# Side-chain swaps in a nanobody directed at a DUF4777 domain-containing protein

The target was a DUF4777 domain-containing protein from Enterobacteriaceae.

Target sequence: MYAFNTTAYGTTFTVTVGQNGIVISQGLDAVFGRTIDEFVSHFAKNFDRPIDEVRKELSQLIAELRKVTN

Starting nanobody, numbered sequentially along the chain: EVQLVESGGGLVQPGGSLRLSCAASGFTLSDYDTGWFRQAPGQEREFVAAIWEEDGATSYSDSAEGRFTISRDNAKNTVYLQMNSLKPEDTGVYFCAREGDISSGSFQTVWGQGTQVTVSS

Predicted complex (target, then binder):
Amino acid sequence: MYAFNTTAYGTTFTVTVGQNGIVISQGLDAVFGRTIDEFVSHFAKNFDRPIDEVRKELSQLIAELRKVTN
Amino acid sequence: EVQLVESGGGLVQPGGSLRLSCAASGFTLSDYDTGWFRQAPGQEREFVAAIWEEDGATSYSDSAEGRFTISRDNAKNTVYLQMNSLKPEDTGVYFCAREGDISSGSFQTVWGQGTQVTVSS
């Protein structure tokens, strides 16, 4: 499990990958997701964005998450 | 109103233990993903541990795994962080966090006020 930074919507987020889920944070925002699908859904809701748009914006992050969460 | 109140911080020697508590009011903890974050001066809050809603499965940062245990007491509406084998690097303000309300129009993280943990030889 590790933490790294990523950029989405012009903002840098810290992403922490745990054994059973994903947490992303920036300032006073934190998004929790047990799976990548839940994380994307929660991210979309937290930032008031359409989920299809979020999947496209986070496509590189999602690819990286799939490599490390297995 | 929705609130989280942390307690249990303090000064401890390296190798020591502390148990942090996060008492929730205004909502039922087991309906939400919750977690602990910490913040050292001049740094961003970093993830420490999470407990996922229904099943109570847990996730830990690399620095916490093997040393810290997050748990939840639904009867007391409280989440805990048991911290063992503490190191000076664990020093910081520890915050309890609840994920936003998935069913509401506002999905904003709820934070407590924080409790100071200082590990000093």

All structures and binding outcomes described here were predicted computationally, not measured.

1. With T109H, predicted binding suffered greatly relative to the starting design, the initial reference. In the binder's CDR3, T109 had hydrogen-bonded to the backbone of target A30. The mutant could not be placed reliably, suggesting that an imidazole ring fitted poorly where a small hydroxyl had met the target strand.

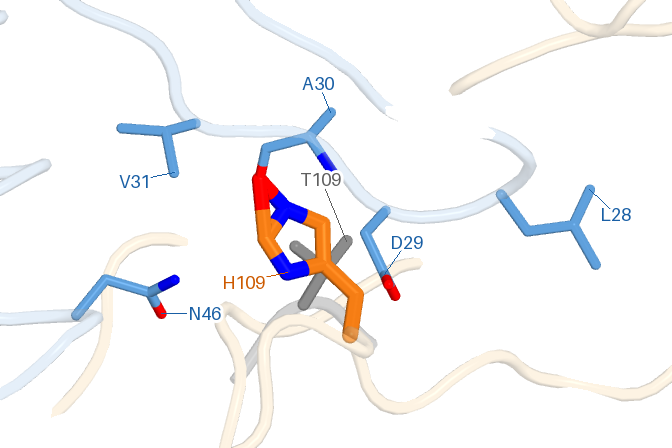
T109H near target A30 and V31, with the old side chain gray, the new one orange and target residues blue. Here and below, any dashes link polar atoms that lie close in one sampled model; the discussion ignores those that don't recur across predictions.

2. For predicted binding, R98F+I102M+Q108M was inconsequential, and the reference stood. Within CDR3, position 98 made no lasting contact, position 108 still only grazed target N46, and M102 lost the isoleucine's contact with target H42. New hydrogen bonds from binder E99 to target N46 and the F32 backbone may have compensated.

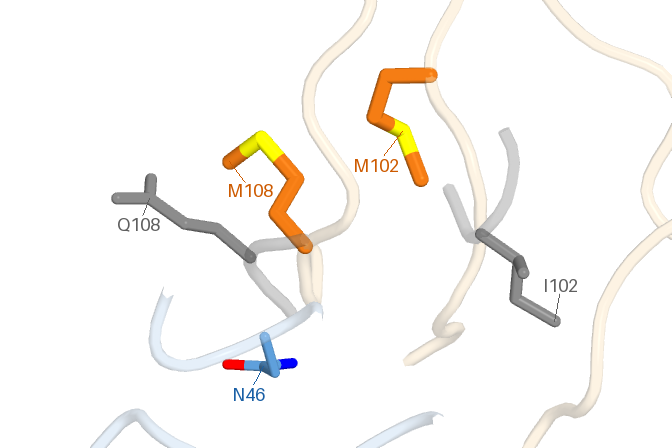
I102M and Q108M with target N46, the old binder overlaid on the new pose.

3. The S59Y mutant was expected to bind less avidly than the reference. The small CDR2 serine had brushed target G18, N20 and G21. Tyrosine gave no dependable bound arrangement, perhaps because its long, rigid side chain could not settle against this turn.

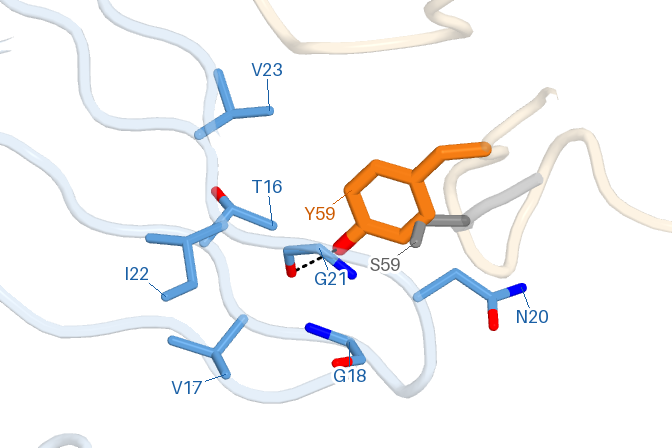
S59Y beside target T16, G18, N20 and G21.

4. Upon the swap D33F, the complex was predicted to form far less readily. D33, in CDR1, had rested against target F32. Although paired aromatic rings can pack favorably, the mutant's position was uncertain, and there may have been too little room for phenylalanine.

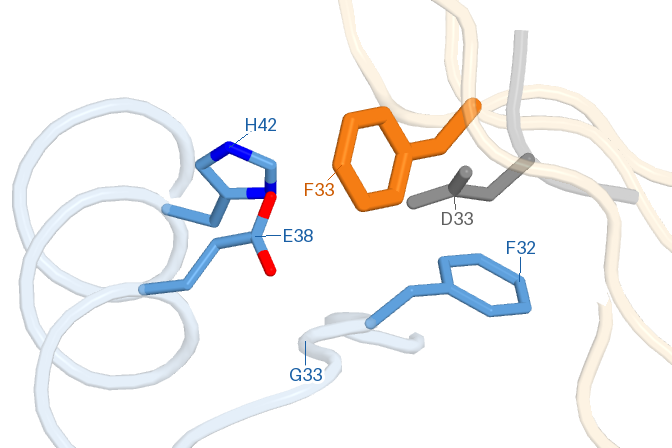
D33F with target F32, G33, E38 and H42.

5. A57E+T58Q+F107Q, compared with the reference, was predicted to reduce affinity. In CDR2, A57 had skirted target N20 and R34, and the T58 backbone had hydrogen-bonded to that same asparagine. In CDR3, F107 had lain against the target helix at H42, K45 and N46. Losing this ring was a plausible cost, but no trustworthy complex emerged and the swaps were not separated.

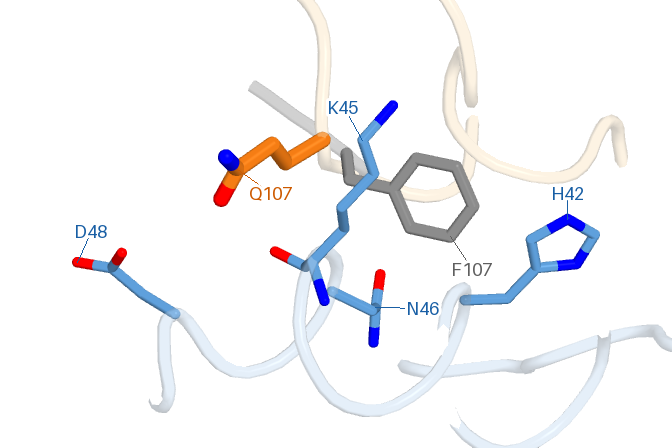
F107Q with target H42, K45 and N46.

6. The next swap was G105P, and the modelled hold on the target became tighter. Neither residue at this CDR3 position touched the target consistently, so proline may have acted by stiffening the loop. Elsewhere, binder E99 gained a hydrogen bond to the target F32 backbone, binder W52 reached target I22, and binder S59 replaced D62 against target M1. This mutant became the reference.

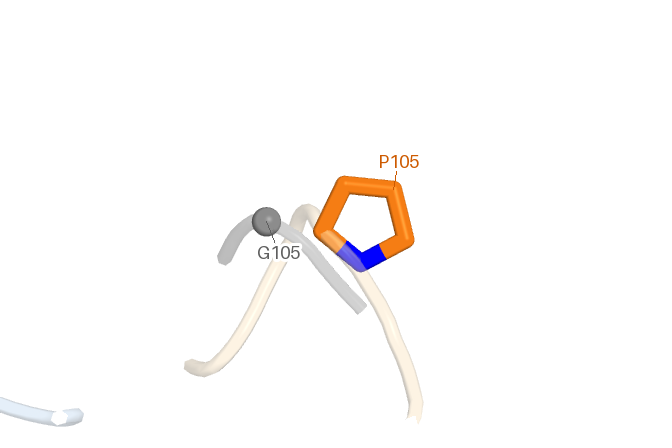
G105P, with no target residue near enough to be drawn.

7. With S59D+E99Q+F107Y, predicted binding improved, and all three swaps were carried forward. Binder D59 kept the contact with target M1 and added hydrogen bonds to N20 and the backbone of the Q19–G21 turn. Binder Q99 retained the glutamate's hydrogen bonds to target F32 and H42 while also meeting V31. Binder Y107 stayed against target K45 and N46 and added a hydrogen bond to H42. Better polar pairing was a reasonable explanation, although no single swap could be credited.

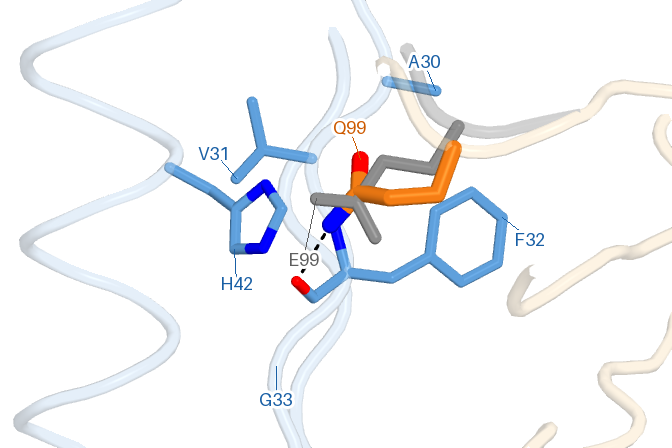
E99Q among target V31, F32 and H42.

8. For predicted binding, A57S+Q99G+Y107F was very harmful. Binder S57 met target N20 as alanine had, but G99 gave up the hydrogen bonds to target F32 and H42, and binder F107 no longer engaged the helix. The damage therefore probably arose in CDR3, where glycine left no side chain to span the target's strand and helix.

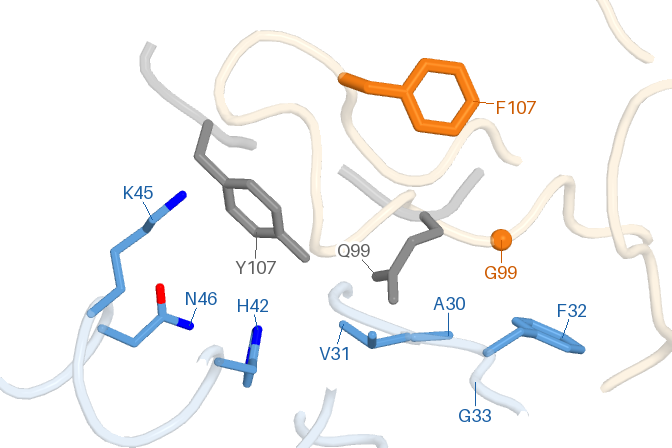
Q99G and Y107F with target F32, H42, K45 and N46.

9. The G35W+D59H+S104Q mutant was expected to bind far less avidly than the reference, and its placement was unresolved. G35, in CDR1, had sat just within reach of target F32, so tryptophan may have crowded the interface. Histidine also replaced the carboxylate at the target's N20 turn, while binder S104 had bonded through its backbone to target K45. Any of these swaps could have contributed.

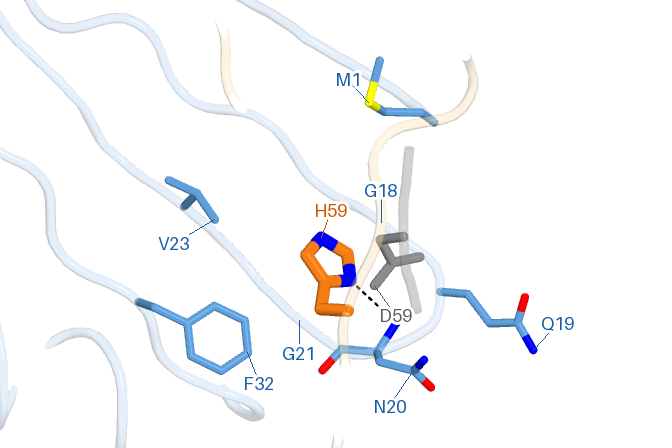
D59H near target M1, G18, Q19, N20 and G21.

10. Upon the swap W52D, the modelled complex formed much less readily. The CDR2 tryptophan had covered target N20 through V23 and F32 through R34, whereas aspartate reached only R34. Its new salt bridge there apparently could not replace the broad packing of an indole ring.

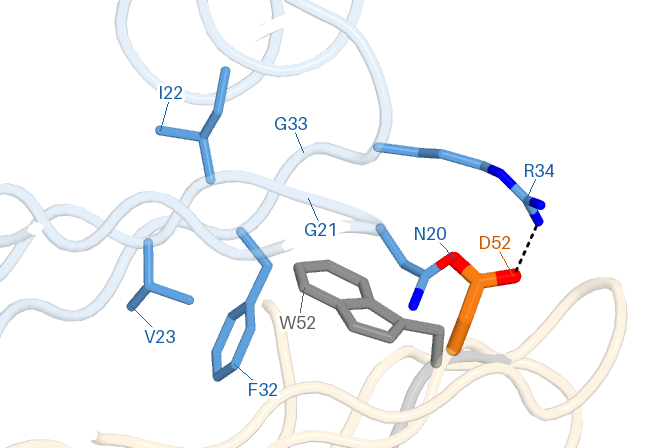
W52D with target N20, V23, F32 and R34.

11. E54W was predicted to preserve the affinity of the reference and was not retained. In CDR2, E54 had formed a salt bridge with target R34, which tryptophan only skimmed. That bridge thus seemed dispensable, and the added bulk found little to pack against.

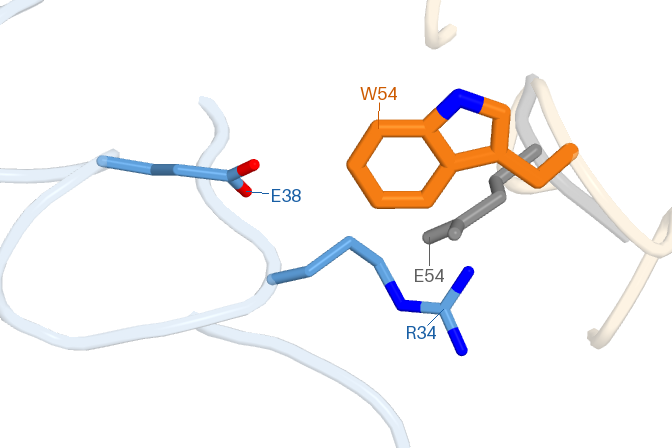
E54W beside target R34 and E38.

12. The swaps D33Y+W52F+D59T made the computed hold on the target looser. Binder Y33 stayed against target F32 and replaced an unfavorable charge pairing with target E38 by a hydrogen bond. However, the smaller binder F52 lost target I22, V23, F32 and G33, and binder T59 lost the hydrogen bonds to the N20 turn. These losses presumably outweighed any local gain.

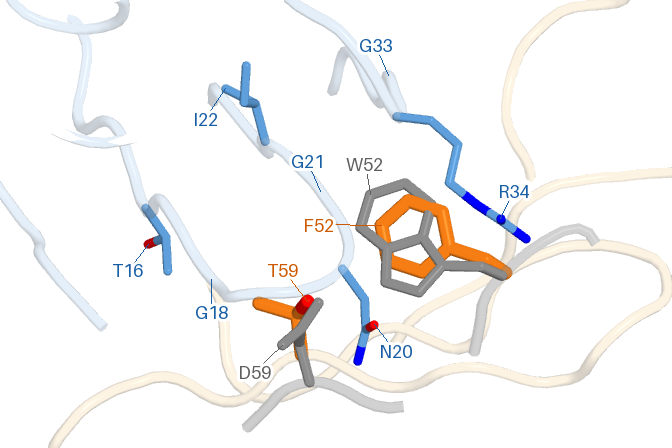
W52F and D59T with target T16, N20, G21 and R34.

13. In the case of W52T+T58H+Y107L, predicted binding suffered severely, and no convincing complex was obtained. The binder lost both the ring covering target F32 and the ring lying along H42, K45 and N46. This seemed a likelier cause than the swap at binder T58, whose bond to target N20 had come from its backbone.

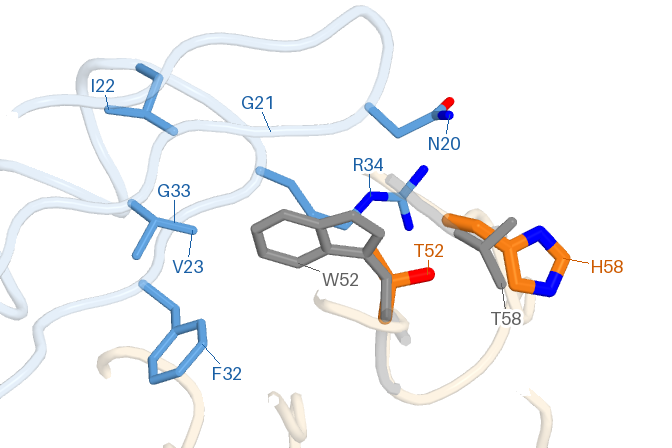
W52T and T58H with target N20, V23, F32 and R34.

14. For modelled binding, D33R+D59T+Y107F was strongly detrimental. Binder R33 formed a salt bridge with target E38 in place of the aspartate's like-charge pairing. Yet binder T59 made only glancing contact with the N20 turn, and neither F107 nor Q99 of the binder hydrogen-bonded to target H42. Matching the charge was evidently insufficient in this combination.

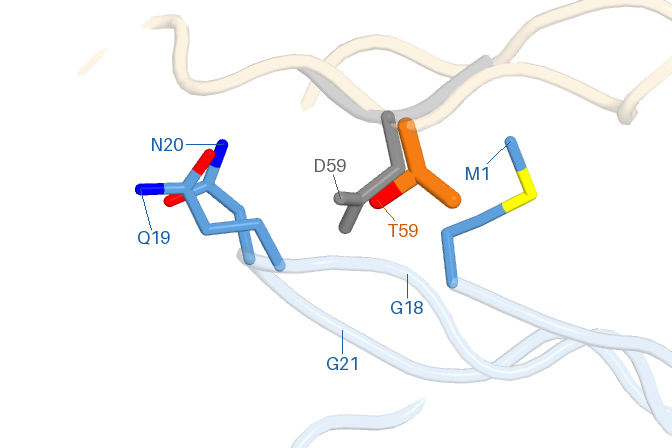
D59T near target G18, Q19, N20 and G21.

15. The I102P mutant was expected to bind about as well as the reference, which was kept. The CDR3 isoleucine had leaned on target S41, H42 and K45, whereas the proline residue offered only a backbone hydrogen bond to K45. Side-chain packing here appeared to matter little.

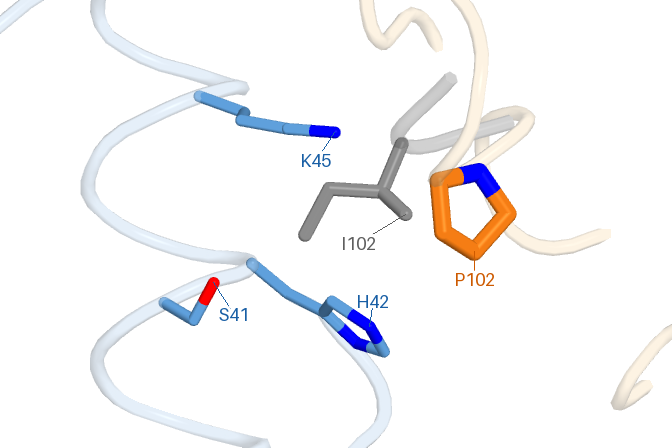
I102P beside target S41, H42 and K45.

16. Upon the swap I102V, the complex was predicted to form as readily as before, and isoleucine again stayed. The shorter valine kept contact with target H42, lost S41 and bonded through its backbone to K45, consistent with a tolerant position.

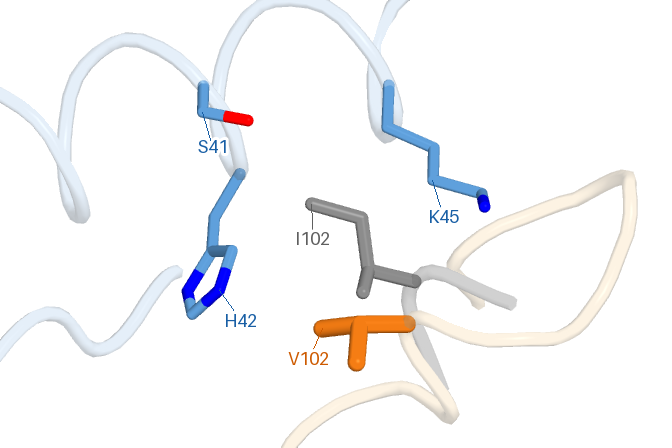
I102V beside target S41, H42 and K45.

17. D59L, compared with the reference, was predicted to enhance affinity and was adopted. Leucine gave up the aspartate's hydrogen bonds to the N20 turn and settled against target T16, while binder W52 gained a hydrogen bond to the target N20 backbone. Burying a carboxylate requires stripping away water, so a medium-sized nonpolar side chain may have suited this site better despite making fewer polar contacts.

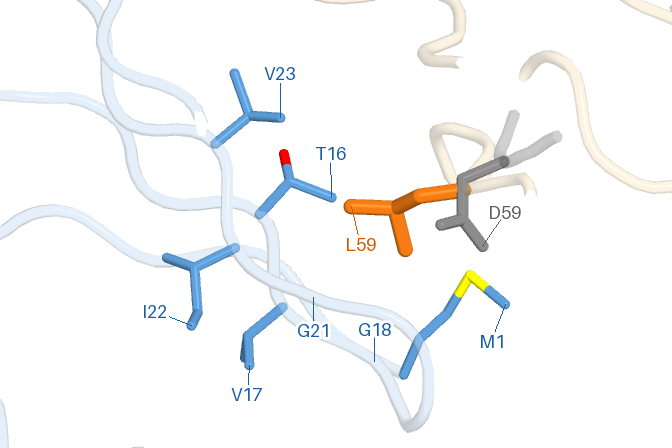
D59L with target T16, G18, G21 and V23.

The best design overall carried S59L+E99Q+G105P+F107Y and was predicted to bind far better than the start, with a confidently modelled interface.

Final sequence: EVQLVESGGGLVQPGGSLRLSCAASGFTLSDYDTGWFRQAPGQEREFVAAIWEEDGATLYSDSAEGRFTISRDNAKNTVYLQMNSLKPEDTGVYFCARQGDISSPSYQTVWGQGTQVTVSS

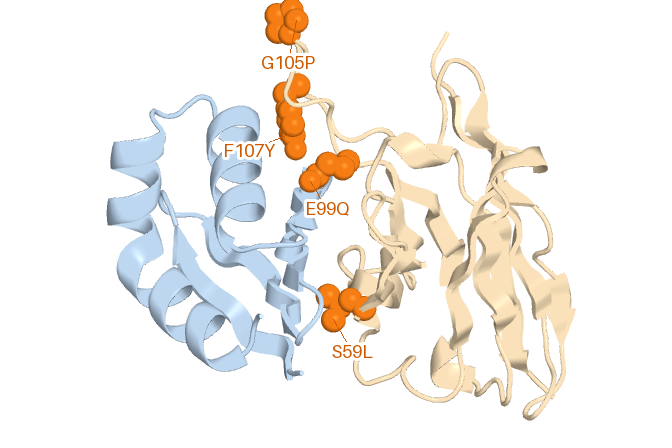
The final complex, with the target pale blue, the binder pale orange and side chains that differ from the start as orange spheres.

Taken together, the predictions favored a binder that covered the target strands around F32 and hydrogen-bonded to H42 on the helix. On the strands, they favored tryptophan at binder position 52, a small hydrogen-bonding threonine at 109 and leucine at 59. Framework F37, F47 and W111 supplied further aromatic packing but were never varied. Toward the helix, the preferred binder residues were Q99 and Y107, tested only alongside other swaps, with P105 possibly steadying their loop. Binder positions 54 and 102 tolerated the alternatives tried.

The predictions disfavored aspartate at binder position 52, histidine at 109, phenylalanine at 33 and tyrosine at 59. Every combination that shrank W52 or replaced Y107 also fared worse, and new salt bridges to target R34 or E38 did not rescue mutants that had lost central packing or hydrogen bonds.